Scientist: What surface does the binder cover on our target, a DUF551 domain-containing protein from Clostridium?

Colleague: A patch of helix, strand and loop, with aromatic, aliphatic and polar side chains. The structures and outcomes here are all predictions, with no measured affinities behind them.

Scientist: Both chains are numbered sequentially, without antibody numbering. The target is: MERKWISVKLKLPTSSGRFEVTIKSKGKRYIEICNYNSQSKIYPWGSKWEQFNVIAWRERDKPYQED

The starting nanobody is: QVQLQESGGGLVQAGGSLRLSCAASGGDLDDYAMAWFRQAPGKAREFAAGINWNGVFTDYEDSVKGRFTISRDNAKNTMYLQMNSLKPEDTAVYYCAAIDGLIPPPGLRPKYVDYWGKGTQVTVSS

Folding the sequences together gives this model.
Amino acid sequence: MERKWISVKLKLPTSSGRFEVTIKSKGKRYIEICNYNSQSKIYPWGSKWEQFNVIAWRERDKPYQED
Amino acid sequence: QVQLQESGGGLVQAGGSLRLSCAASGGDLDDYAMAWFRQAPGKAREFAAGINWNGVFTDYEDSVKGRFTISRDNAKNTMYLQMNSLKPEDTAVYYCAAIDGLIPPPGLRPKYVDYWGKGTQVTVSS
Repeated sequence: MERKWISVKLKLPTSSGRFEVTIKSKGKRYIEICNYNSQSKIYPWGSKWEQFNVIAWRERDKPYQED
Repeated sequence: QVQLQESGGGLVQAGGSLRLSCAASGGDLDDYAMAWFRQAPGKAREFAAGINWNGVFTDYEDSVKGRFTISRDNAKNTMYLQMNSLKPEDTAVYYCAAIDGLIPPPGLRPKYVDYWGKGTQVTVSS
């Protein structure tokens, strides 16, 4: 199953971390990896221009692990 | 496509007040951060006030802080700018702006705006 995107309008991450995000800029959408700061009240995704256009997020995929 | 239309401009004496409105059609404003820009004669179009998609966060250019209040009513698909204690320096064409994002970035410049209104003139006489 594909991991679902979560709209930032519905909810935000409950703790700080790095997440996959959808960034929307000039009508186009991009996937990036962004830091989320749960203690930041105004710019939890950071102050960079592209990070302010975060519209959705999801947990990153798991790293490779040996059995 | 979002279309924006400003209203409420006019001539007012210094110290007076005006309320600008920006009505949107062709899209829901709750998908956008919004802003007001202004352009004085012979000058660049400059950020005046910004508001996030749900109205909780607002930001202002230093020269208008405490005098201007940006707000929005997403049910009416409309954004507002209440301008109090107007000065002759506030004379400009005021533009409604929509940004395809949820929070207006700091240092928002005109080239990052996705949709513009046509502008409404505000003239403040001394």

What happens with W53A in CDR2 and L102M in CDR3?

Colleague: Computed binding goes down. Both remove or reshape a hydrophobic side chain, but neither this variant nor the start is placed reliably, so contacts cannot explain it. The start remains the running best.

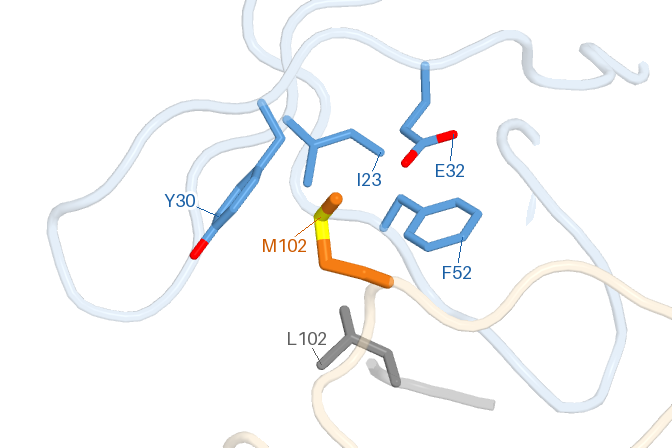
L102M near target Ile23, Tyr30, Glu32 and Phe52, with the old binder laid onto the new pose (old side chain gray, new orange, target blue). Only one of the repeated predictions is pictured each time, with dashes for its possible hydrogen bonds; some don't hold up in repeat predictions, and the text doesn't count them.

Scientist: And P104L with Y112H, both in CDR3?

Colleague: The pair is predicted to be advantageous and becomes the running best. A credible pose emerges, with binder Leu104 grazing target Tyr43 and binder His112 resting against target Trp49. Either mutation could be responsible.

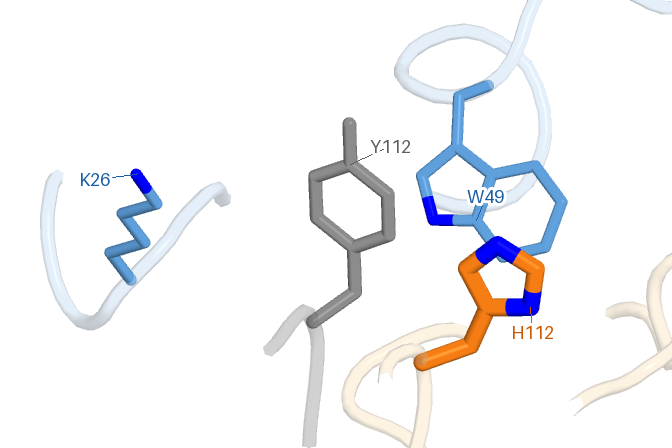
Y112H beside target Lys26 and Trp49.

Scientist: What about adding G101F, also in CDR3?

Colleague: Predicted affinity is much higher, so it carries forward. Glycine only brushed target Phe52 and Asn53, whereas phenylalanine lies against both and Trp49, probably burying exposed aromatic surface. Binder Asp100 gains a salt bridge with target Lys24. Binder Leu102 meets target Ile55, though it loses its backbone hydrogen bond with target Phe52.

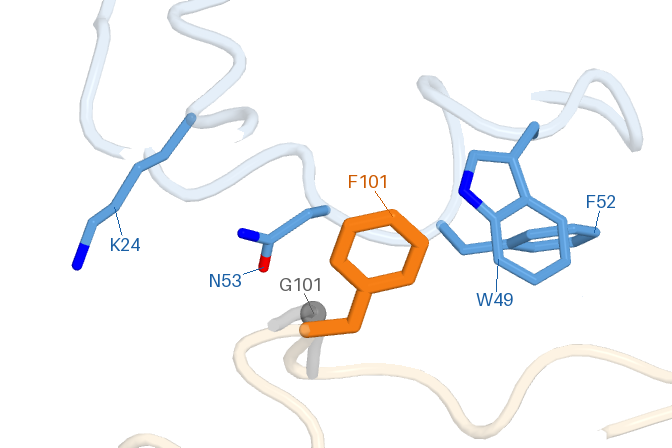
G101F among target Lys24, Trp49, Phe52 and Asn53.

Scientist: How does nearby I103G fare?

Colleague: It is computed to be very unfavorable. The isoleucine touched target Tyr43 and Phe52 and paired backbones with Phe52; glycine only skims Tyr43. The pose shifts, taking binder Phe101 and Pro105 off target Trp49, and new contacts elsewhere do not compensate. The branched side chain probably steadies the loop.

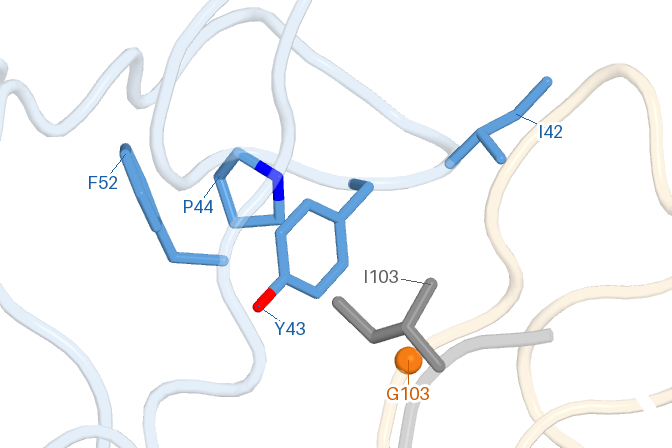
I103G near target Ile42, Tyr43, Pro44 and Phe52.

Scientist: D100N together with L102F?

Colleague: Computed binding drops sharply, and the pose becomes uncertain. Binder Asp100 paired with target Lys24, a salt bridge that neutral asparagine cannot make. Binder Leu102 sat against target Ile55, where a ring may fit poorly. The two effects cannot be separated.

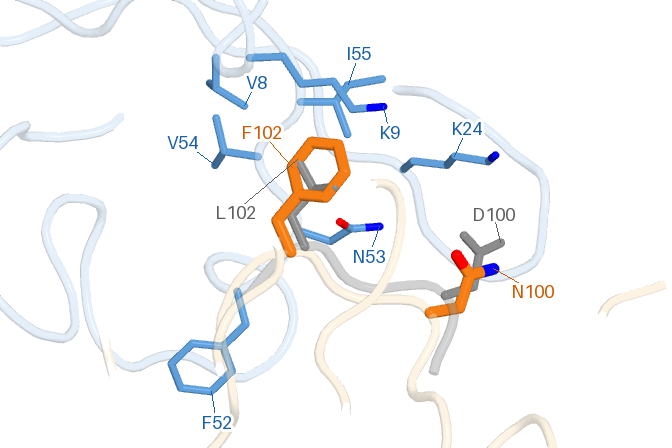
L102F and D100N with target Lys24, Phe52, Asn53 and Ile55.

Scientist: Suppose CDR3 takes I99V, F101L and H112D.

Colleague: That is predicted to improve binding and becomes the running best. Binder Val99 lightly touches target Trp49, where isoleucine had no stable contact. Binder Leu101 keeps phenylalanine's partners, and Asp112 lies against target Trp49 as histidine did. Binder Leu102 regains its backbone bond with target Phe52, which may help, but no single mutation can take the credit.

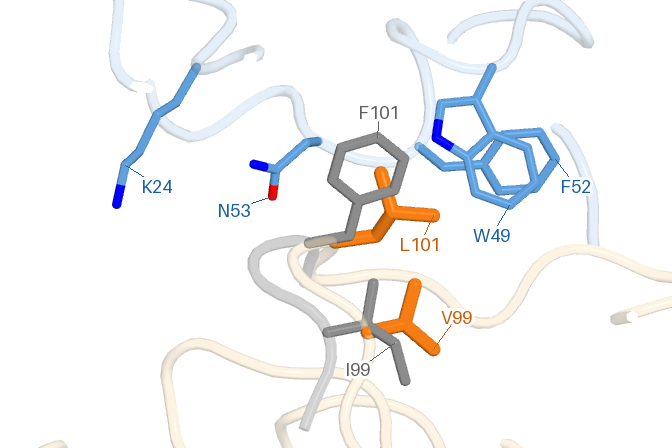
F101L and I99V by target Lys24, Trp49, Phe52 and Asn53.

Scientist: What does P105V do in that loop?

Colleague: It is predicted to be severely damaging. The proline nestled against target Trp49 and Phe52, and with valine no dependable pose remains. Valine is hydrophobic too, so proline's ring shape or backbone restraint probably matters.

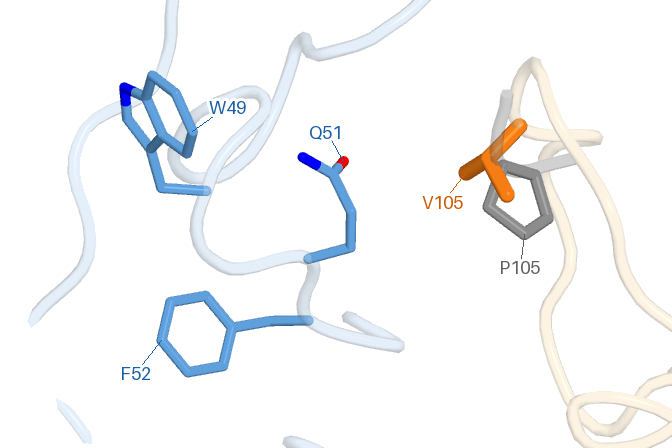
P105V beside target Trp49, Gln51 and Phe52.

Scientist: And L101F, L102G and I103G together?

Colleague: Predicted affinity is far lower, with no trustworthy placement. This stretch covered target Trp49, Phe52, Asn53 and Ile55. Adjacent glycines remove hydrophobic bulk and probably loosen the backbone that bonded to target Phe52.

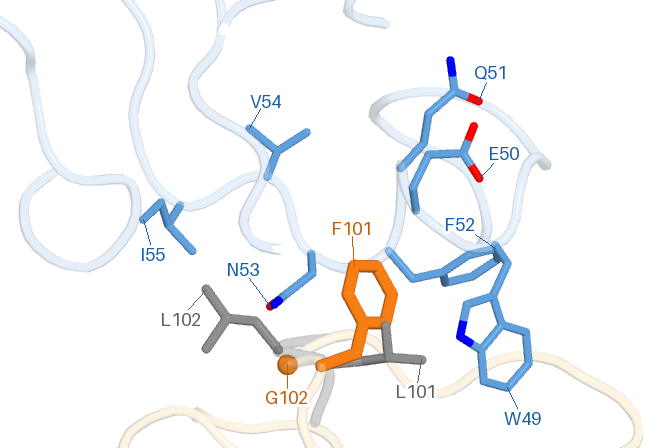
L101F and L102G, laid onto the earlier pose, near target Trp49, Phe52, Asn53 and Ile55.

Scientist: L104D with L108I, further along CDR3?

Colleague: They are predicted to impair binding greatly, leaving the pose unresolved. Binder Leu104 had no consistent contact and Leu108 merely grazed target Trp49, so contacts explain little. The added charge or altered branching might disturb the loop.

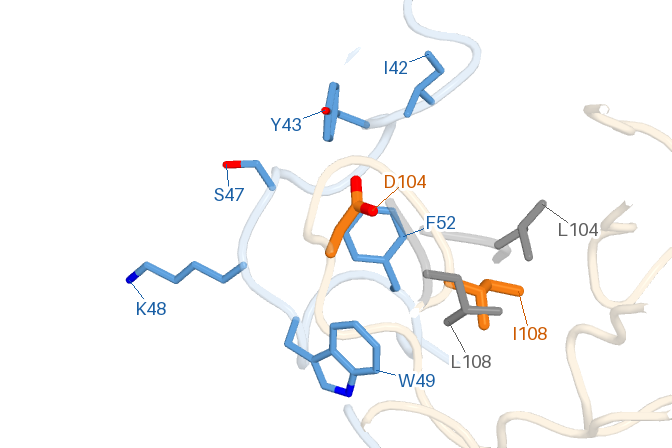
L104D and L108I, laid onto the earlier pose, near target Ile42, Tyr43, Trp49 and Phe52.

Scientist: How about W53R with L104Y?

Colleague: Computed binding falls steeply, and the binder has no clear position. Its Trp53 leaned on target Lys9, which could repel an arginine. Binder Leu104 had no regular partner, but tyrosine there may contribute too.

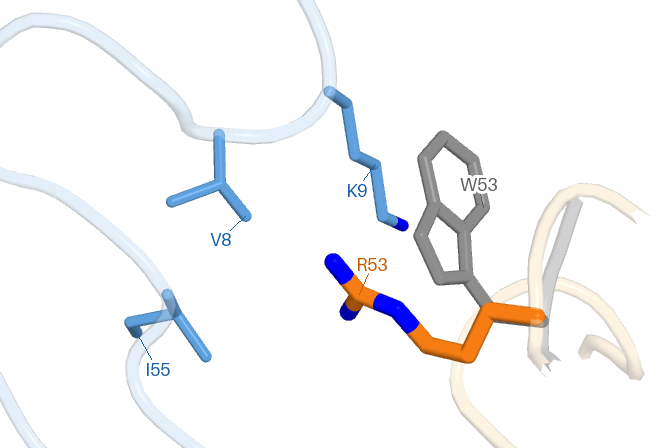
W53R, laid onto the earlier pose, by target Val8, Lys9 and Ile55.

Scientist: L101G combined with D112E?

Colleague: The combination is computed to be highly unfavorable, with no convincing pose. Glycine removes the side chain covering target Trp49, Phe52 and Asn53, the likelier cause given G101F. Glutamate also lengthens a side chain that adjoined target Trp49.

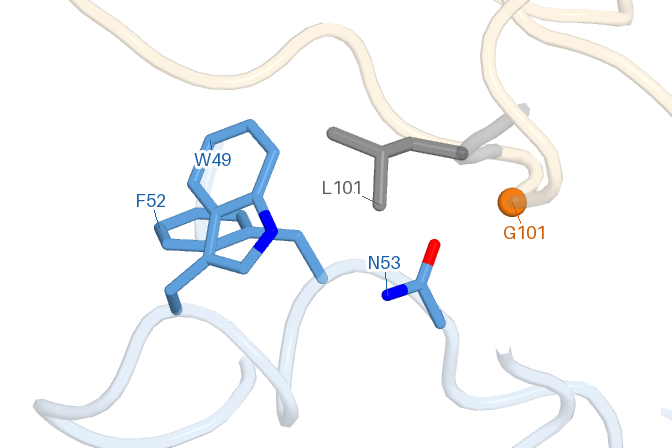
L101G with target Trp49, Phe52 and Asn53.

Scientist: And L101F with K111E?

Colleague: Predicted affinity is lower. Phenylalanine meets the same target residues as leucine, and neither lysine nor glutamate at binder position 111 holds a contact. The contacts leave this unexplained, and the charge reversal could matter as much as the ring.

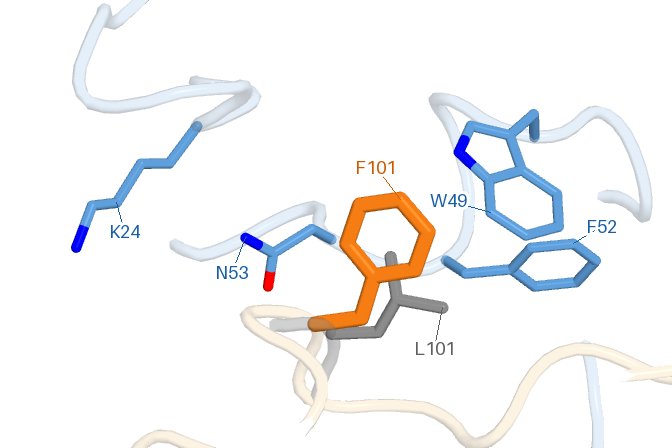
L101F among target Lys24, Trp49, Phe52 and Asn53.

Scientist: What about D30S in CDR1, plus L102N and P106L?

Colleague: Computed binding goes down heavily, and the docking becomes unreliable. Serine cannot keep binder Asp30's salt bridge with target Lys9. Asparagine replaces a hydrophobic partner for target Ile55, and leucine replaces a rigid proline against target Tyr43 and Phe52. Any of these could hurt.

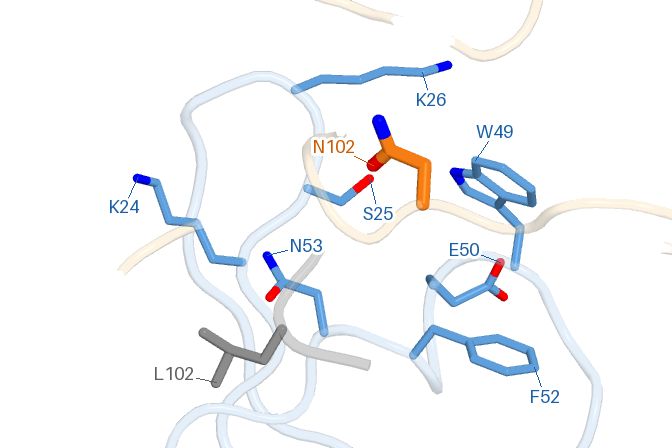
L102N, laid onto the earlier pose, near target Lys24, Trp49, Phe52 and Asn53.

Scientist: W53G and F57I in CDR2, with I103P?

Colleague: These are predicted to be very damaging, and no firm pose survives. The binder loses the rings that met target Lys9 and Ile42. Proline also lacks an amide hydrogen, which may break the backbone pairing with target Phe52. Their individual shares are unknown.

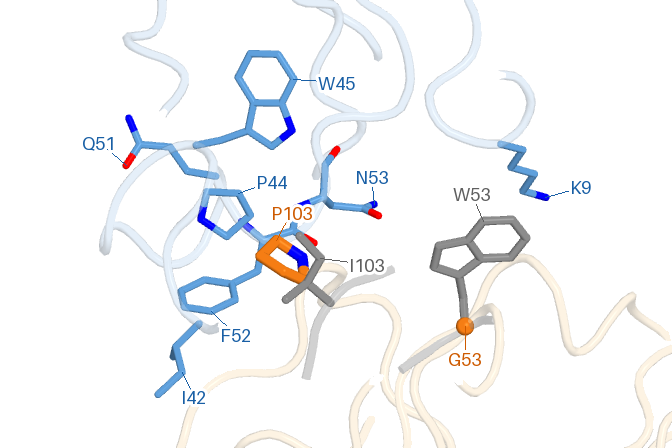
I103P and W53G, laid onto the earlier pose, near target Lys9, Ile42 and Phe52.

Scientist: V56G alone, in CDR2?

Colleague: It is predicted to be tolerated, with binding about unchanged. Neither residue keeps a target contact, so the side chain seems dispensable. The running best retains valine.

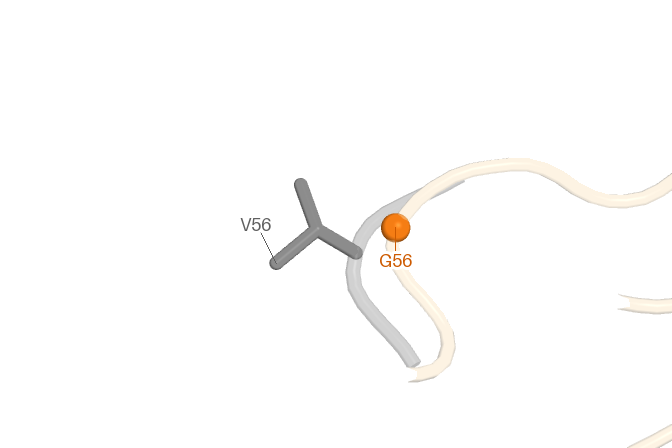
V56G, with no target residue close enough to draw.

Scientist: D100E with P105M?

Colleague: Predicted affinity is much lower, and the placement is doubtful. Binder Asp100 made a backbone hydrogen bond to target Asn53, and glutamate keeps its charge but adds length. Losing the proline against target Trp49 and Phe52 may suffice, judging from P105V.

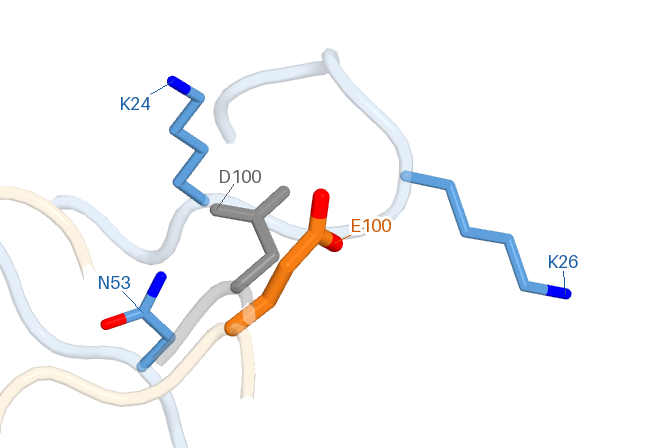
D100E near target Lys24, Lys26 and Asn53.

Scientist: And L102Y by itself?

Colleague: It is predicted to impair binding strongly. Tyrosine keeps leucine's backbone bonds and its contact with target Ile55, and also reaches target Val8 and Lys9. However, binder Asp30 loses its backbone hydrogen bond to Lys9. The ring may crowd that corner, so extra contacts need not help.

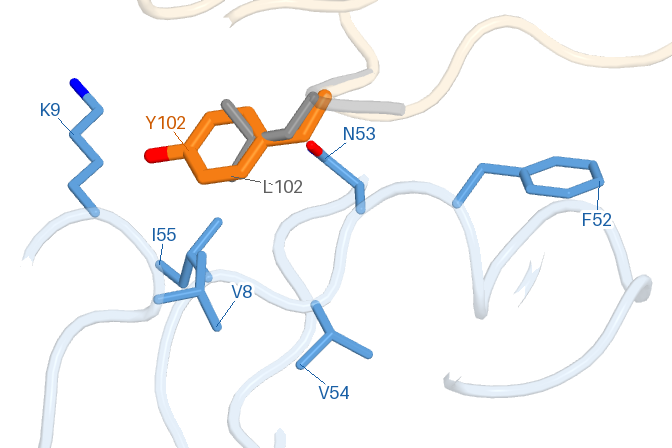
L102Y with target Val8, Lys9, Phe52, Asn53 and Ile55.

Scientist: Which design comes out best overall?

Colleague: The one carrying I99V, G101L, P104L and Y112D relative to the start. Its predicted binding is far better, though the modelled interface is only moderately certain. Its sequence is: QVQLQESGGGLVQAGGSLRLSCAASGGDLDDYAMAWFRQAPGKAREFAAGINWNGVFTDYEDSVKGRFTISRDNAKNTMYLQMNSLKPEDTAVYYCAAVDLLILPPGLRPKDVDYWGKGTQVTVSS

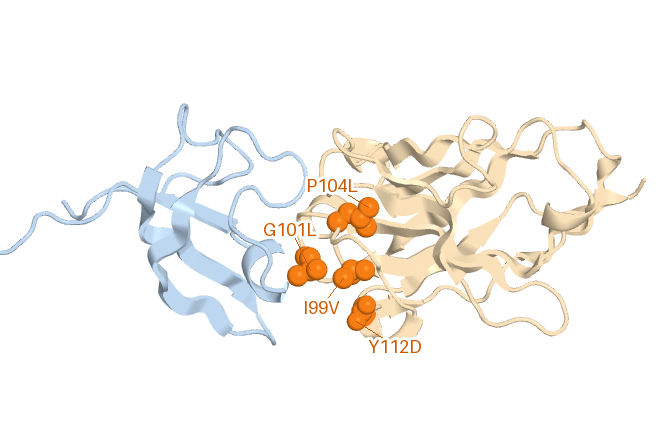
The whole final complex, with the target pale blue, the binder pale orange and side chains that differ from the start as orange spheres.

Scientist: So what does this target want from a binder?

Colleague: The predictions favor a well-shaped hydrophobic CDR3 over target Trp49 and Phe52. That means leucine or phenylalanine at binder position 101, isoleucine at 103 and proline at 105. They favor leucine at 102 against target Ile55, with the backbones of binder 102 and 103 bonded to target Phe52.

Around that core, binder Asp30 and Asp31 offer negative charge to target Lys9, and binder Trp53 rests on it. Binder Phe57 covers target Ile42, Pro106 meets target Tyr43 and Phe52, Asp100 bonds to target Asn53, and Asp112 lies against target Trp49. Support for these is weaker, since none was changed alone.

The predictions argue against glycine at binder 101 or 103, an aromatic ring at 102, and replacing Pro105.